The target was a tyrosine-type recombinase/integrase from Actinomycetes.

Target sequence: MPSVNSRTIKFVVALVALLRCTGIRIGEGLGLHREDMHFLTRSEIFGCQITGPHVHVRRRLNPNGALAKSAYSRWIPVTEQVVGLYADYQYERGQVSAAEMTDMVFVNLFRAPLGRPMTYHNAKDMFDRLARRAGFPARPHMLRHSAATSWIRSGVPEDVAQHLLGHVSRSSMQPYLHPTEGDMREAVESTARRTREARR

Starting minibinder sequence: PLTPEEFVDKIDKSYKKTKDYDLLYDLTVDIIRETKDEKITIFYLLILLAVFELQDKPDTTDEDFDKMIKQFRKIAKELAQ

This is the structural model for those sequences.
């Protein structure tokens, strides 16, 4: 069995961080083109006026089919941590000349033929191998759950969370709506603060 | 840089103090970026995935976290051999 190498590690870390930060489906992530990654504050090439680092999730026909399930195209802010991890991955991608033949972000960097877009099957097999080594299940959609949970616990409005997730139904939000006692206290206290601020 | 065992001990302590899986994620990403050894980096990637699994479960207990730590401490010892 081939060992996991530095290129594979950078690929996985960038993909995981992106999915966790944005809550997008793995198929949406695997369908991203480099032109969708607006991580420069001024990018005249893209004609985009949105400020701050962000990614566009566009409705396209991709070989993996995953973006066909999105309700609409959207954009999602990313953190500087994601920008850094993406840059680390892009450096490794750039060492593989065959990768220049595609604009897809996530390409095969570890098994011949190198540089071809990663398929959903390949990515799933990669996660399954890692999960077996860890002794825990590791499923890509858990990253989407993690992002949604973090947003709800941080007080992000449900309609904003739904938009970021690509118009997920309210019933699919139920698993993320598990407020802690601390969450309930913060909600009440923050509301009182806003009311006091408004009366000043 | 921290050894694998030292990192496992660090995240054990950090969870016990904070109960904050987002902190564990950030710590693990940071050490992945600082690590050059492929085997050790794979080990940290496996920790990252396990943290996500525990964070995602609605009924995760401290016992579940302790099981994860015990498993990774064992693997960390094997890496030192």
């Amino acid at each position: 069995m081939p060992s996991v190498n530095s290129r594979t590690i950078k690929f996985v870390v960038a993909l995981v961080a992106l999915l966790r930060c944005t809550g997008i489906r793995i198929g949406e992530g695997l369908g991203l083109h480099r032109e969708d990654m607006h991580f420069l504050t001024r990018s005249e090439i893209f004609g985009c006026q949105i400020t701050g680092p962000h990614v566009h999730v566009r409705r396209r026909l991709n070989p993996n089919g995953a973006l066909a399930k999105s309700a609409y195209s959207r954009w999602i802010p990313v953190t500087e941590q994601v920008v850094g991890l993406y840059a680390d991955y892009q450096y490794e991608r750039g060492q593989v000349s065959a990768a220049e033949m595609t604009d897809m972000v996530f390409v095969n960097l570890f098994r011949a033929p190198l540089g071809r877009p990663m398929t959903y099957h390949n990515a799933k097999d990669m996660f399954d191998r890692l999960a077996r080594r860890a002794g825990f299940p590791a499923r890509p959609h858990m990253l989407r759950h993690s992002a949604a949970t973090s947003w709800i616990r941080s007080g992000v409005p449900e309609d904003v969370a739904q938009h970021l997730l690509g118009h997920v139904s309210r019933s699919s939000m139920q698993p993320y709506l598990h407020p802690t006692e601390g969450d309930m206290r913060e909600a009440v206290e923050s509301t009182a603060r806003r009311t006091r601020e408004a009366r000043r | 840089p921290l050894t694998p065992e030292e990192f496992v001990d660090k995240i054990d302590k950090s969870y016990k103090k904070t109960k904050d899986y987002d902190l564990l994620y950030d710590l693990t990403v940071d050490i992945i970026r600082e690590t050059k050894d492929e085997k050790i980096t794979i080990f940290y990637l496996l920790i990252l995935l396990a943290v996500f699994e525990l964070q995602d479960k609605p009924d995760t207990t401290d016992e579940d976290f302790d099981k994860m730590i015990k498993q990774f401490r064992k693997i960390a010892k094997e890496l030192a051999q």

Nothing here rests on a binding experiment; every structure and outcome was computed.

Design 1 made the substitution P58S and ranked about level with the starting sequence, which remained the current lead. In a binder loop, P58 had only grazed target H178, and serine made no lasting contact. Little at the interface seemed to depend on the proline ring.

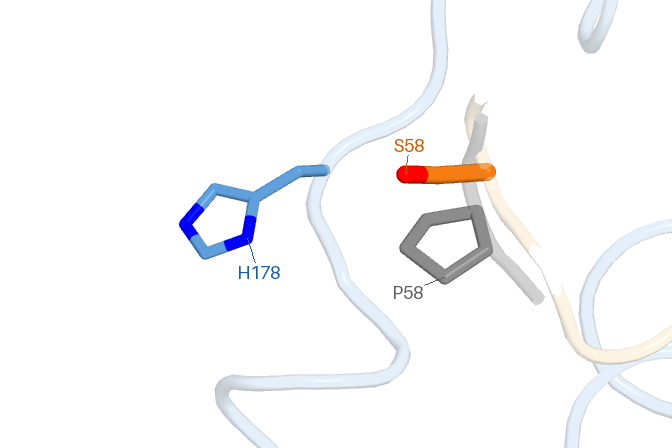
P58S near target H178, with the old side chain in gray, the new one in orange and target residues in blue. These views use one predicted model apiece and draw its polar contacts as dashes; the text goes by what most predictions agree on, which may be fewer bonds.

Design 2 combined Y25E and L45V and was inferior by the score. On binder helix 2, Y25 had rested against target R20 and hydrogen-bonded to target Q81, while L45 on helix 3 had met target V12 and L130. The variant could not be placed on the target with confidence. Both substitutions reduced nonpolar surface, a plausible cost, but their effects could not be separated.

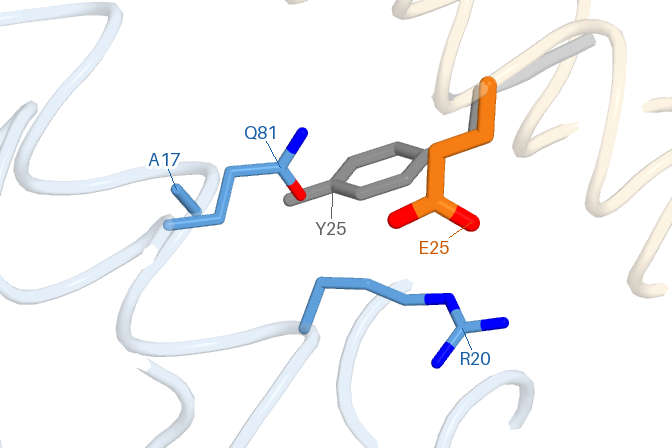
Y25E with target A17, R20 and Q81.

Design 3, carrying D22K and L48E, ranked lower than the current lead. Binder D22, on helix 2, had formed a salt bridge with target R20 and a hydrogen bond to target S150; L48, on helix 3, had lightly brushed target V16. No reliable binding arrangement emerged. Lysine may have been repelled by the arginine, and glutamate may have been poorly suited to a nonpolar neighbor.

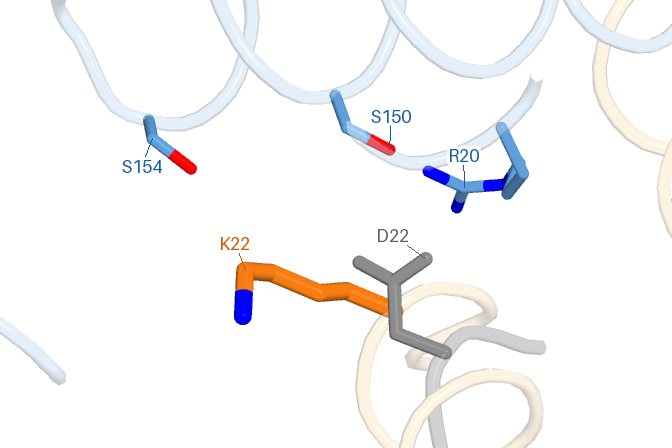
D22K with target R20, S150 and S154.

Design 4 introduced I42D and ranked far higher. On binder helix 3, I42 had simply leaned on target V4. Aspartate kept that contact, reached target S3, hydrogen-bonded to the V4 backbone and formed a salt bridge with target R133. The site apparently suited a carboxylate, which could use polar partners that isoleucine could not. Elsewhere, binder D22 gained a salt bridge with target R194, and binder L45 and E53 met target I9 and F136, respectively. This became the current lead, and I42D was carried forward.

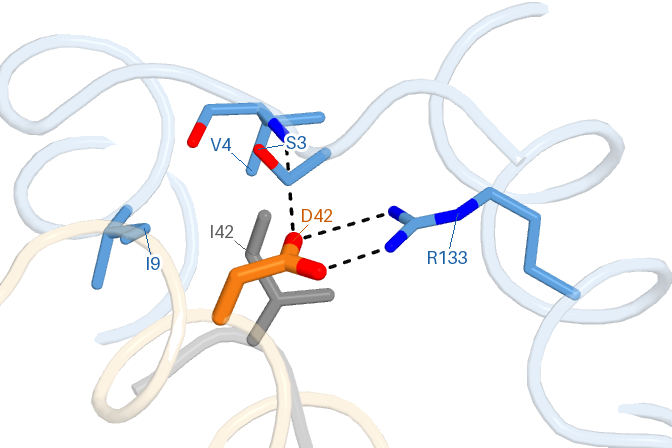
I42D with target S3, V4, I9 and R133.

With D22G, design 5 was far inferior by the score. In the current lead, binder D22 paired with target R20 and R194, hydrogen-bonded to S150 and lay against T195. Glycine kept none of this, and binder L23, D26 and D30 also lost contacts with target T195 or R199. The aspartate probably anchored this end of helix 2, and the flexibility of glycine may have loosened the helix as well.

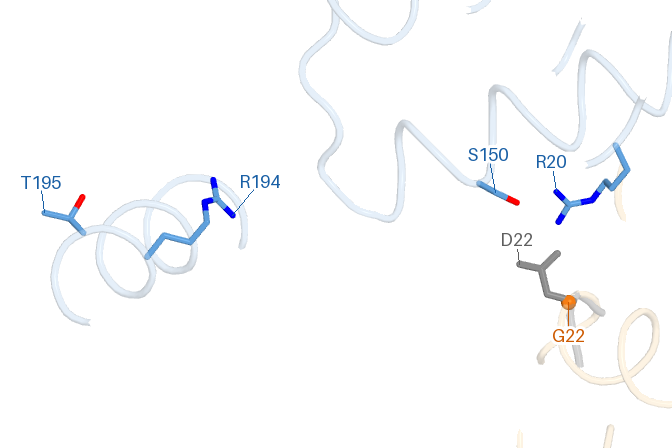
D22G with target R20, S150, R194 and T195.

Design 6 made the substitution L23I and ranked far lower. On binder helix 2, leucine had contacted target A198 and R199, whereas isoleucine found no stable partner. Binder D22 lost its salt bridge to target R194, and both it and binder D26 parted from target T195. Isoleucine branches close to the backbone, which may have disturbed the local helix and the placement of these neighbors.

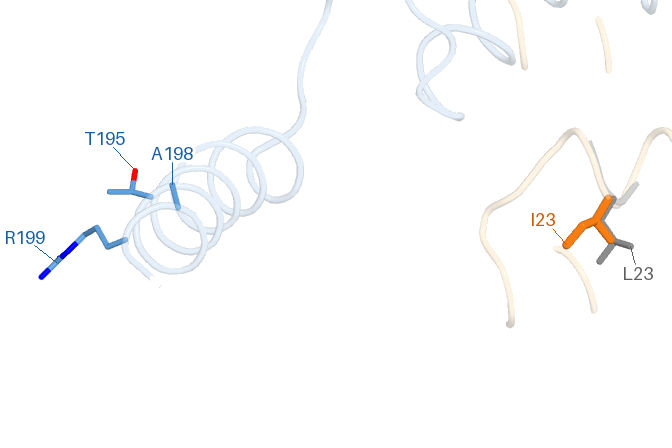
L23I with target T195, A198 and R199.

In design 7, L46D gave a variant far inferior to the current lead by the score. Binder L46, on helix 3, had nestled against target R133 and A134, and after the substitution no confident complex was predicted. Although aspartate had paired with target R133 from position 42, one helical turn earlier, position 46 seemed to need a nonpolar side chain. A nearby arginine was not enough to make an acid favorable.

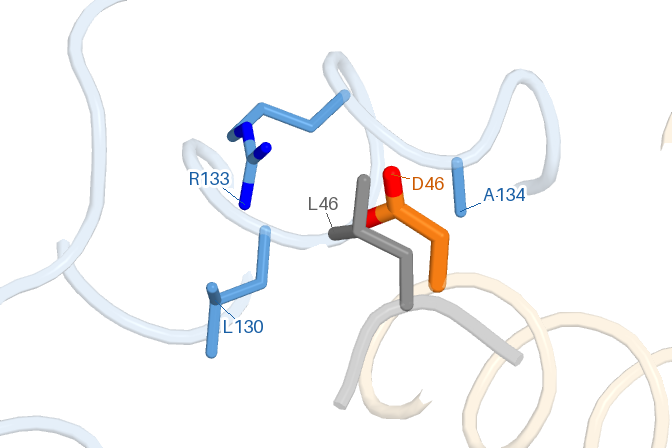
L46D with target L130, R133 and A134.

Design 8 paired K17I with F52I and ranked higher. On binder helix 1, K17 had only skimmed target R200, and I17 made no persistent contact. On helix 3, I52 lay against target M142 and L143 just as F52 had, while binder D56 gained packing against target H145. The smaller hydrophobic side chain may have let helix 3 settle better, but neither substitution was tested alone. Both joined I42D in the current lead.

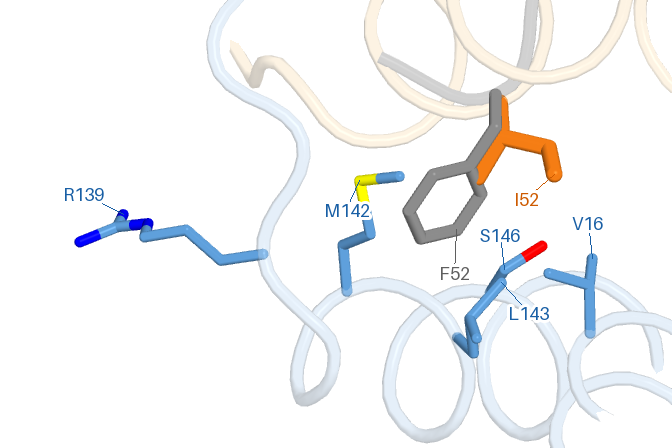
F52I with target V16, R139, M142, L143 and S146.

Design 9 contained V29N and Q55Y and ranked far lower. Binder V29, on helix 2, had sat against target Q81 and L85, and Q55, on helix 3, had hydrogen-bonded to target R20 and S146. The variant had no dependable placement, so new contacts could not be read. Asparagine may have been too polar beside the leucine, or tyrosine too bulky for the space that glutamine had occupied.

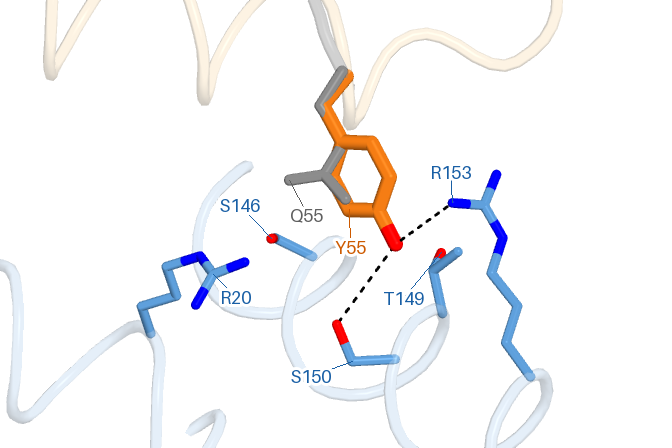
Q55Y with target R20, S146, T149, S150 and R153.

T18W and D30E together made design 10 inferior by the score. Neither binder position, 18 on helix 1 or 30 on helix 2, held a steady contact with the target before or after. Elsewhere, binder L45 lost its packing against target I9, as did binder D56 against target H145. The effect may have been indirect, since contacts at the substituted sites did not explain it.

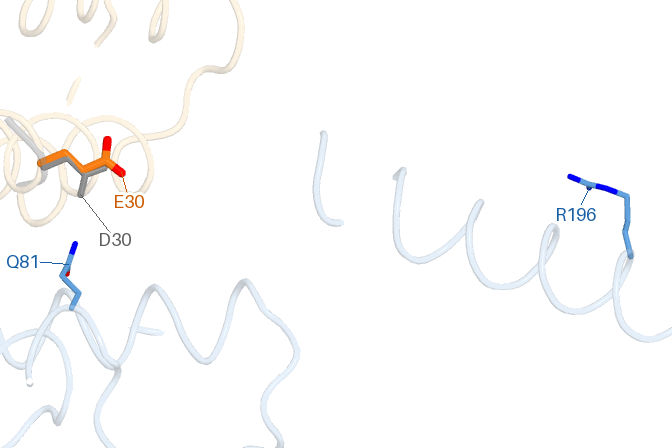
D30E with target Q81 and R196.

Design 11, with Y25W, ranked lower than the current lead. Binder Y25 had rested on target R20; tryptophan retained that contact, extended to target V16 and A17 and hydrogen-bonded to target Q81. Meanwhile, binder D42 lost its hydrogen bond to the target V4 backbone, and binder L45 left target I9. The larger ring may have shifted the binder's seating. Whatever the cause, more local contact did not bring a higher rank.

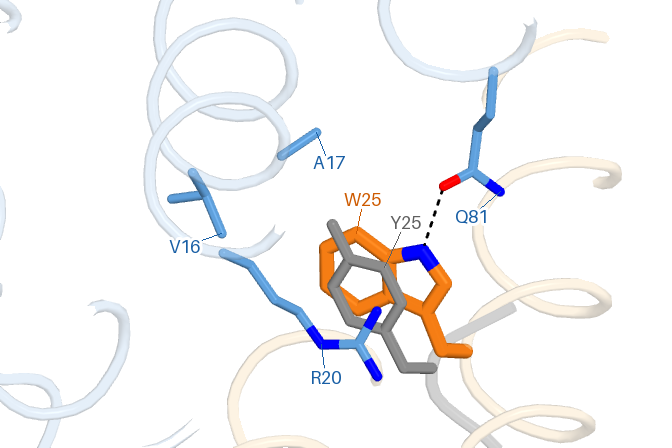
Y25W with target V16, A17, R20 and Q81.

Design 12 combined L49F and D56G on helix 3 and was comparable by the score, so neither was kept. Binder L49 had touched target L130, and phenylalanine added target F127 and A138. Glycine gave up the hydrogen bond from binder D56 to target H145 and only brushed target M142, H145 and S146. Binder D20 gained salt bridges with target R153 and R194, and binder Q55 reached target T149, while binder L45 lost target I9. Gains and losses may have offset each other.

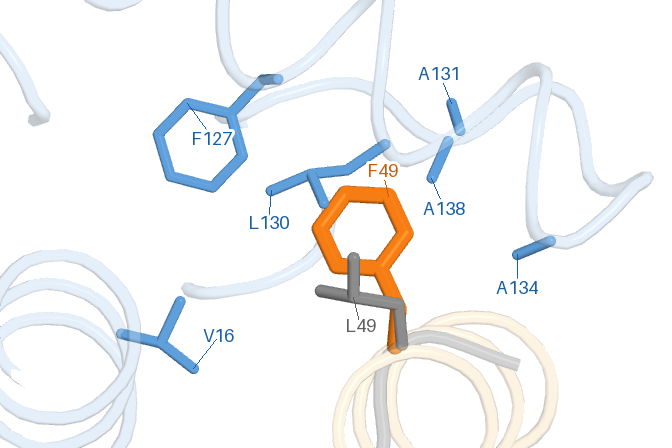
L49F with target V16, F127, L130, A131, A134 and A138.

In design 13, L23Y left the rank essentially unchanged, and the current lead stood. Binder L23 had contacted target R199, whereas tyrosine held no lasting contact. That contact therefore looked dispensable here. The large drop with L23I may have owed more to isoleucine's shape, or to the earlier lead in which it was made, than to the loss of leucine's own contact.

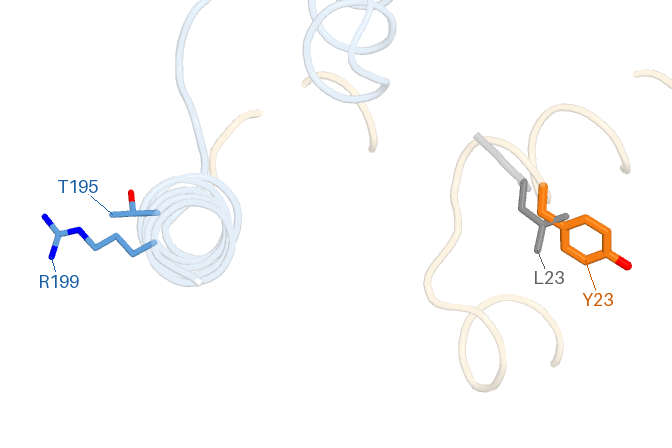
L23Y with target T195 and R199.

Design 14 introduced D56S and Q71K and was superior by the score. On binder helix 3, serine lacked aspartate's hydrogen bond to target H145 but stayed against target M142 and H145 and added S146. On helix 4, Q71 had only grazed target A134 and F136, whereas K71 hydrogen-bonded to the A134 backbone. Binder L49 gained target V16 and M142, and binder Q55 gained target T149. In exchange, binder D42 lost target S3 and its hydrogen bond to V4, and binder L45 lost target I9. A closer fit of the small serine, the lysine's hydrogen bond, or both could have accounted for the gain. Both substitutions passed into the current lead.

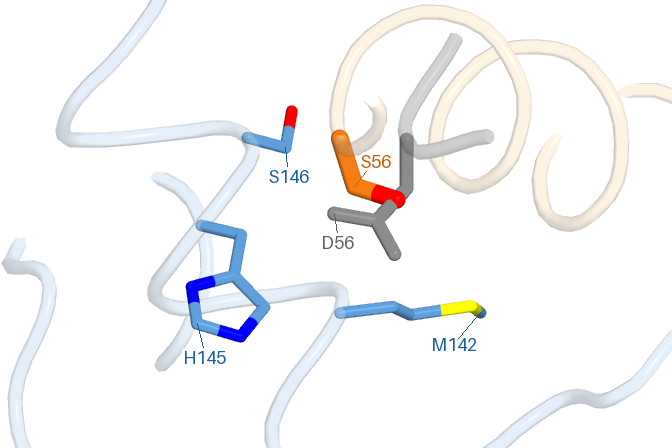
D56S with target M142, H145 and S146.

Design 15, carrying E53Y, ranked about even with the current lead and was not adopted. On binder helix 3, E53 had lain against target F136 and M142, and tyrosine also covered target P137 and A138. An aromatic ring was chemically compatible with this nonpolar patch, but the wider coverage brought no evident benefit.

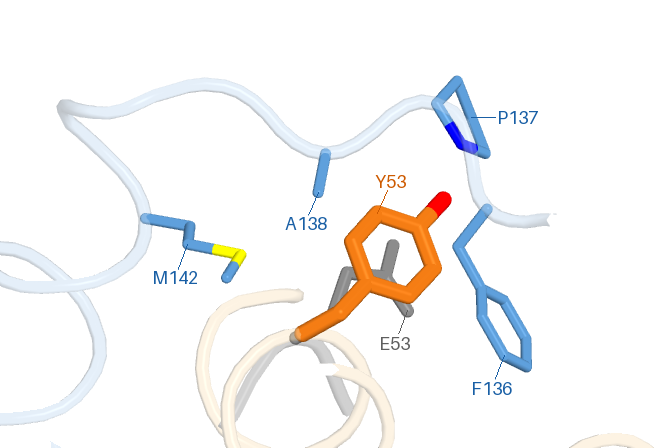
E53Y with target F136, P137, A138 and M142.

D30L and L49V made design 16 roughly equivalent by the score, and neither was carried forward. Binder D30 had only a faint contact with target Q81, and leucine had no steady one. Binder V49 kept target L130 but no longer reached V16 or M142. Binder L45 picked up target L130, binder E53 traded target F136 for P137, and binder D26 lost its hydrogen bond to target Q81. Repacking by neighbors may have compensated for the shorter side chain at 49.

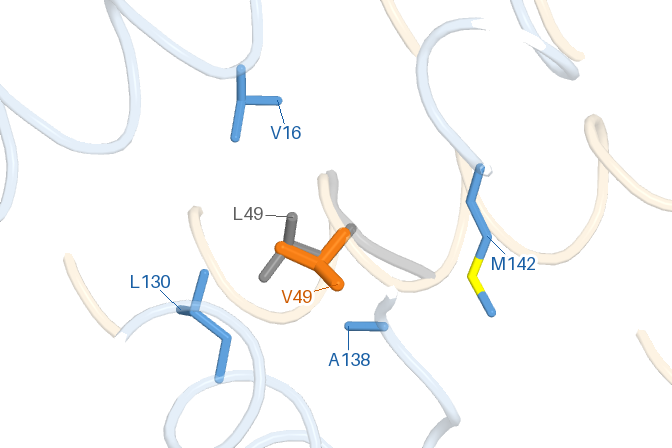
L49V with target V16, L130, A138 and M142.

Design 17 paired D30N with E53P and ranked on a par with the current lead, which was retained. Binder N30 grazed target Q81 as aspartate had, while P53 kept target F136 and M142 and added P137 and A138. Binder D42 and L45 recovered their earlier contacts with target S3, V4 and I9, but binder L49 lost target V16 and M142, and binder D26 lost its hydrogen bond to target Q81. Proline usually strains a helix; its fit against the nonpolar patch may have balanced that cost.

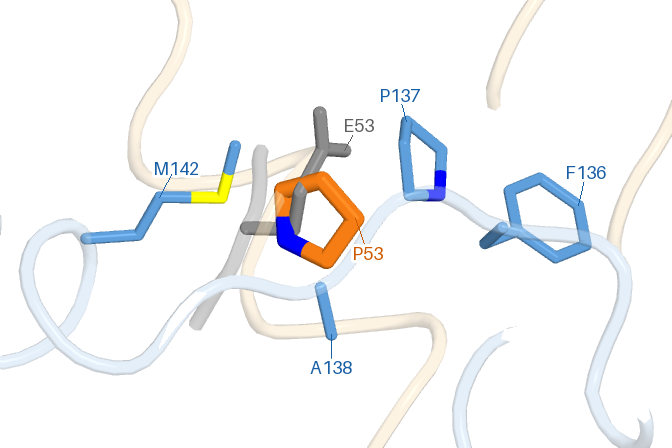
E53P with target F136, P137, A138 and M142.

The best of the series was design 14, which carried K17I, I42D, F52I, D56S and Q71K. It ranked far higher than the starting sequence, and its interface was predicted with confidence.

Final minibinder sequence: PLTPEEFVDKIDKSYKITKDYDLLYDLTVDIIRETKDEKITDFYLLILLAVIELQSKPDTTDEDFDKMIKKFRKIAKELAQ

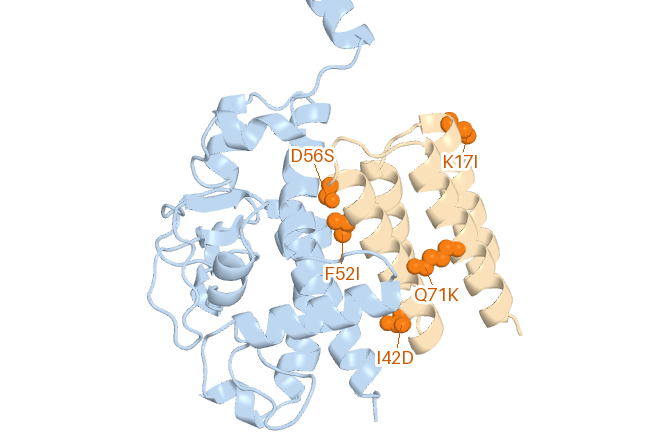
The whole final complex, with the target in pale blue, the binder in pale orange and side chains that differ from the start as orange spheres.

Overall, the predictions favored a binder that presented nonpolar side chains from helices 2 and 3, flanked by well-placed acids. The clearest preferences were for aspartate at binder 42, facing target R133, aspartate at 22, facing target R20 and S150, and leucine at 46, against target R133 and A134. Binder V29, L45, L49 and I52 covered target L85, V12, V16, L130, M142 and L143, and binder Q55 hydrogen-bonded to target R20 and S146, although these positions were varied only in pairs. The same caution applied to the small serine at 56 and the lysine at 71. Tyrosine was preferred to tryptophan at 25, whereas position 53 accepted quite different side chains and 49 tolerated hydrophobic ones of several sizes in the pairs tried.

The predictions disfavored removing the acid at binder 22, placing an acid at 46 and using isoleucine at 23. Pairs that put polar side chains at 29 or 48, or reduced nonpolar surface at 25 and 45, also ranked lower. Larger rings that added contacts brought no gain, so the predictions favored matching each side chain's charge and size to its own patch of the target.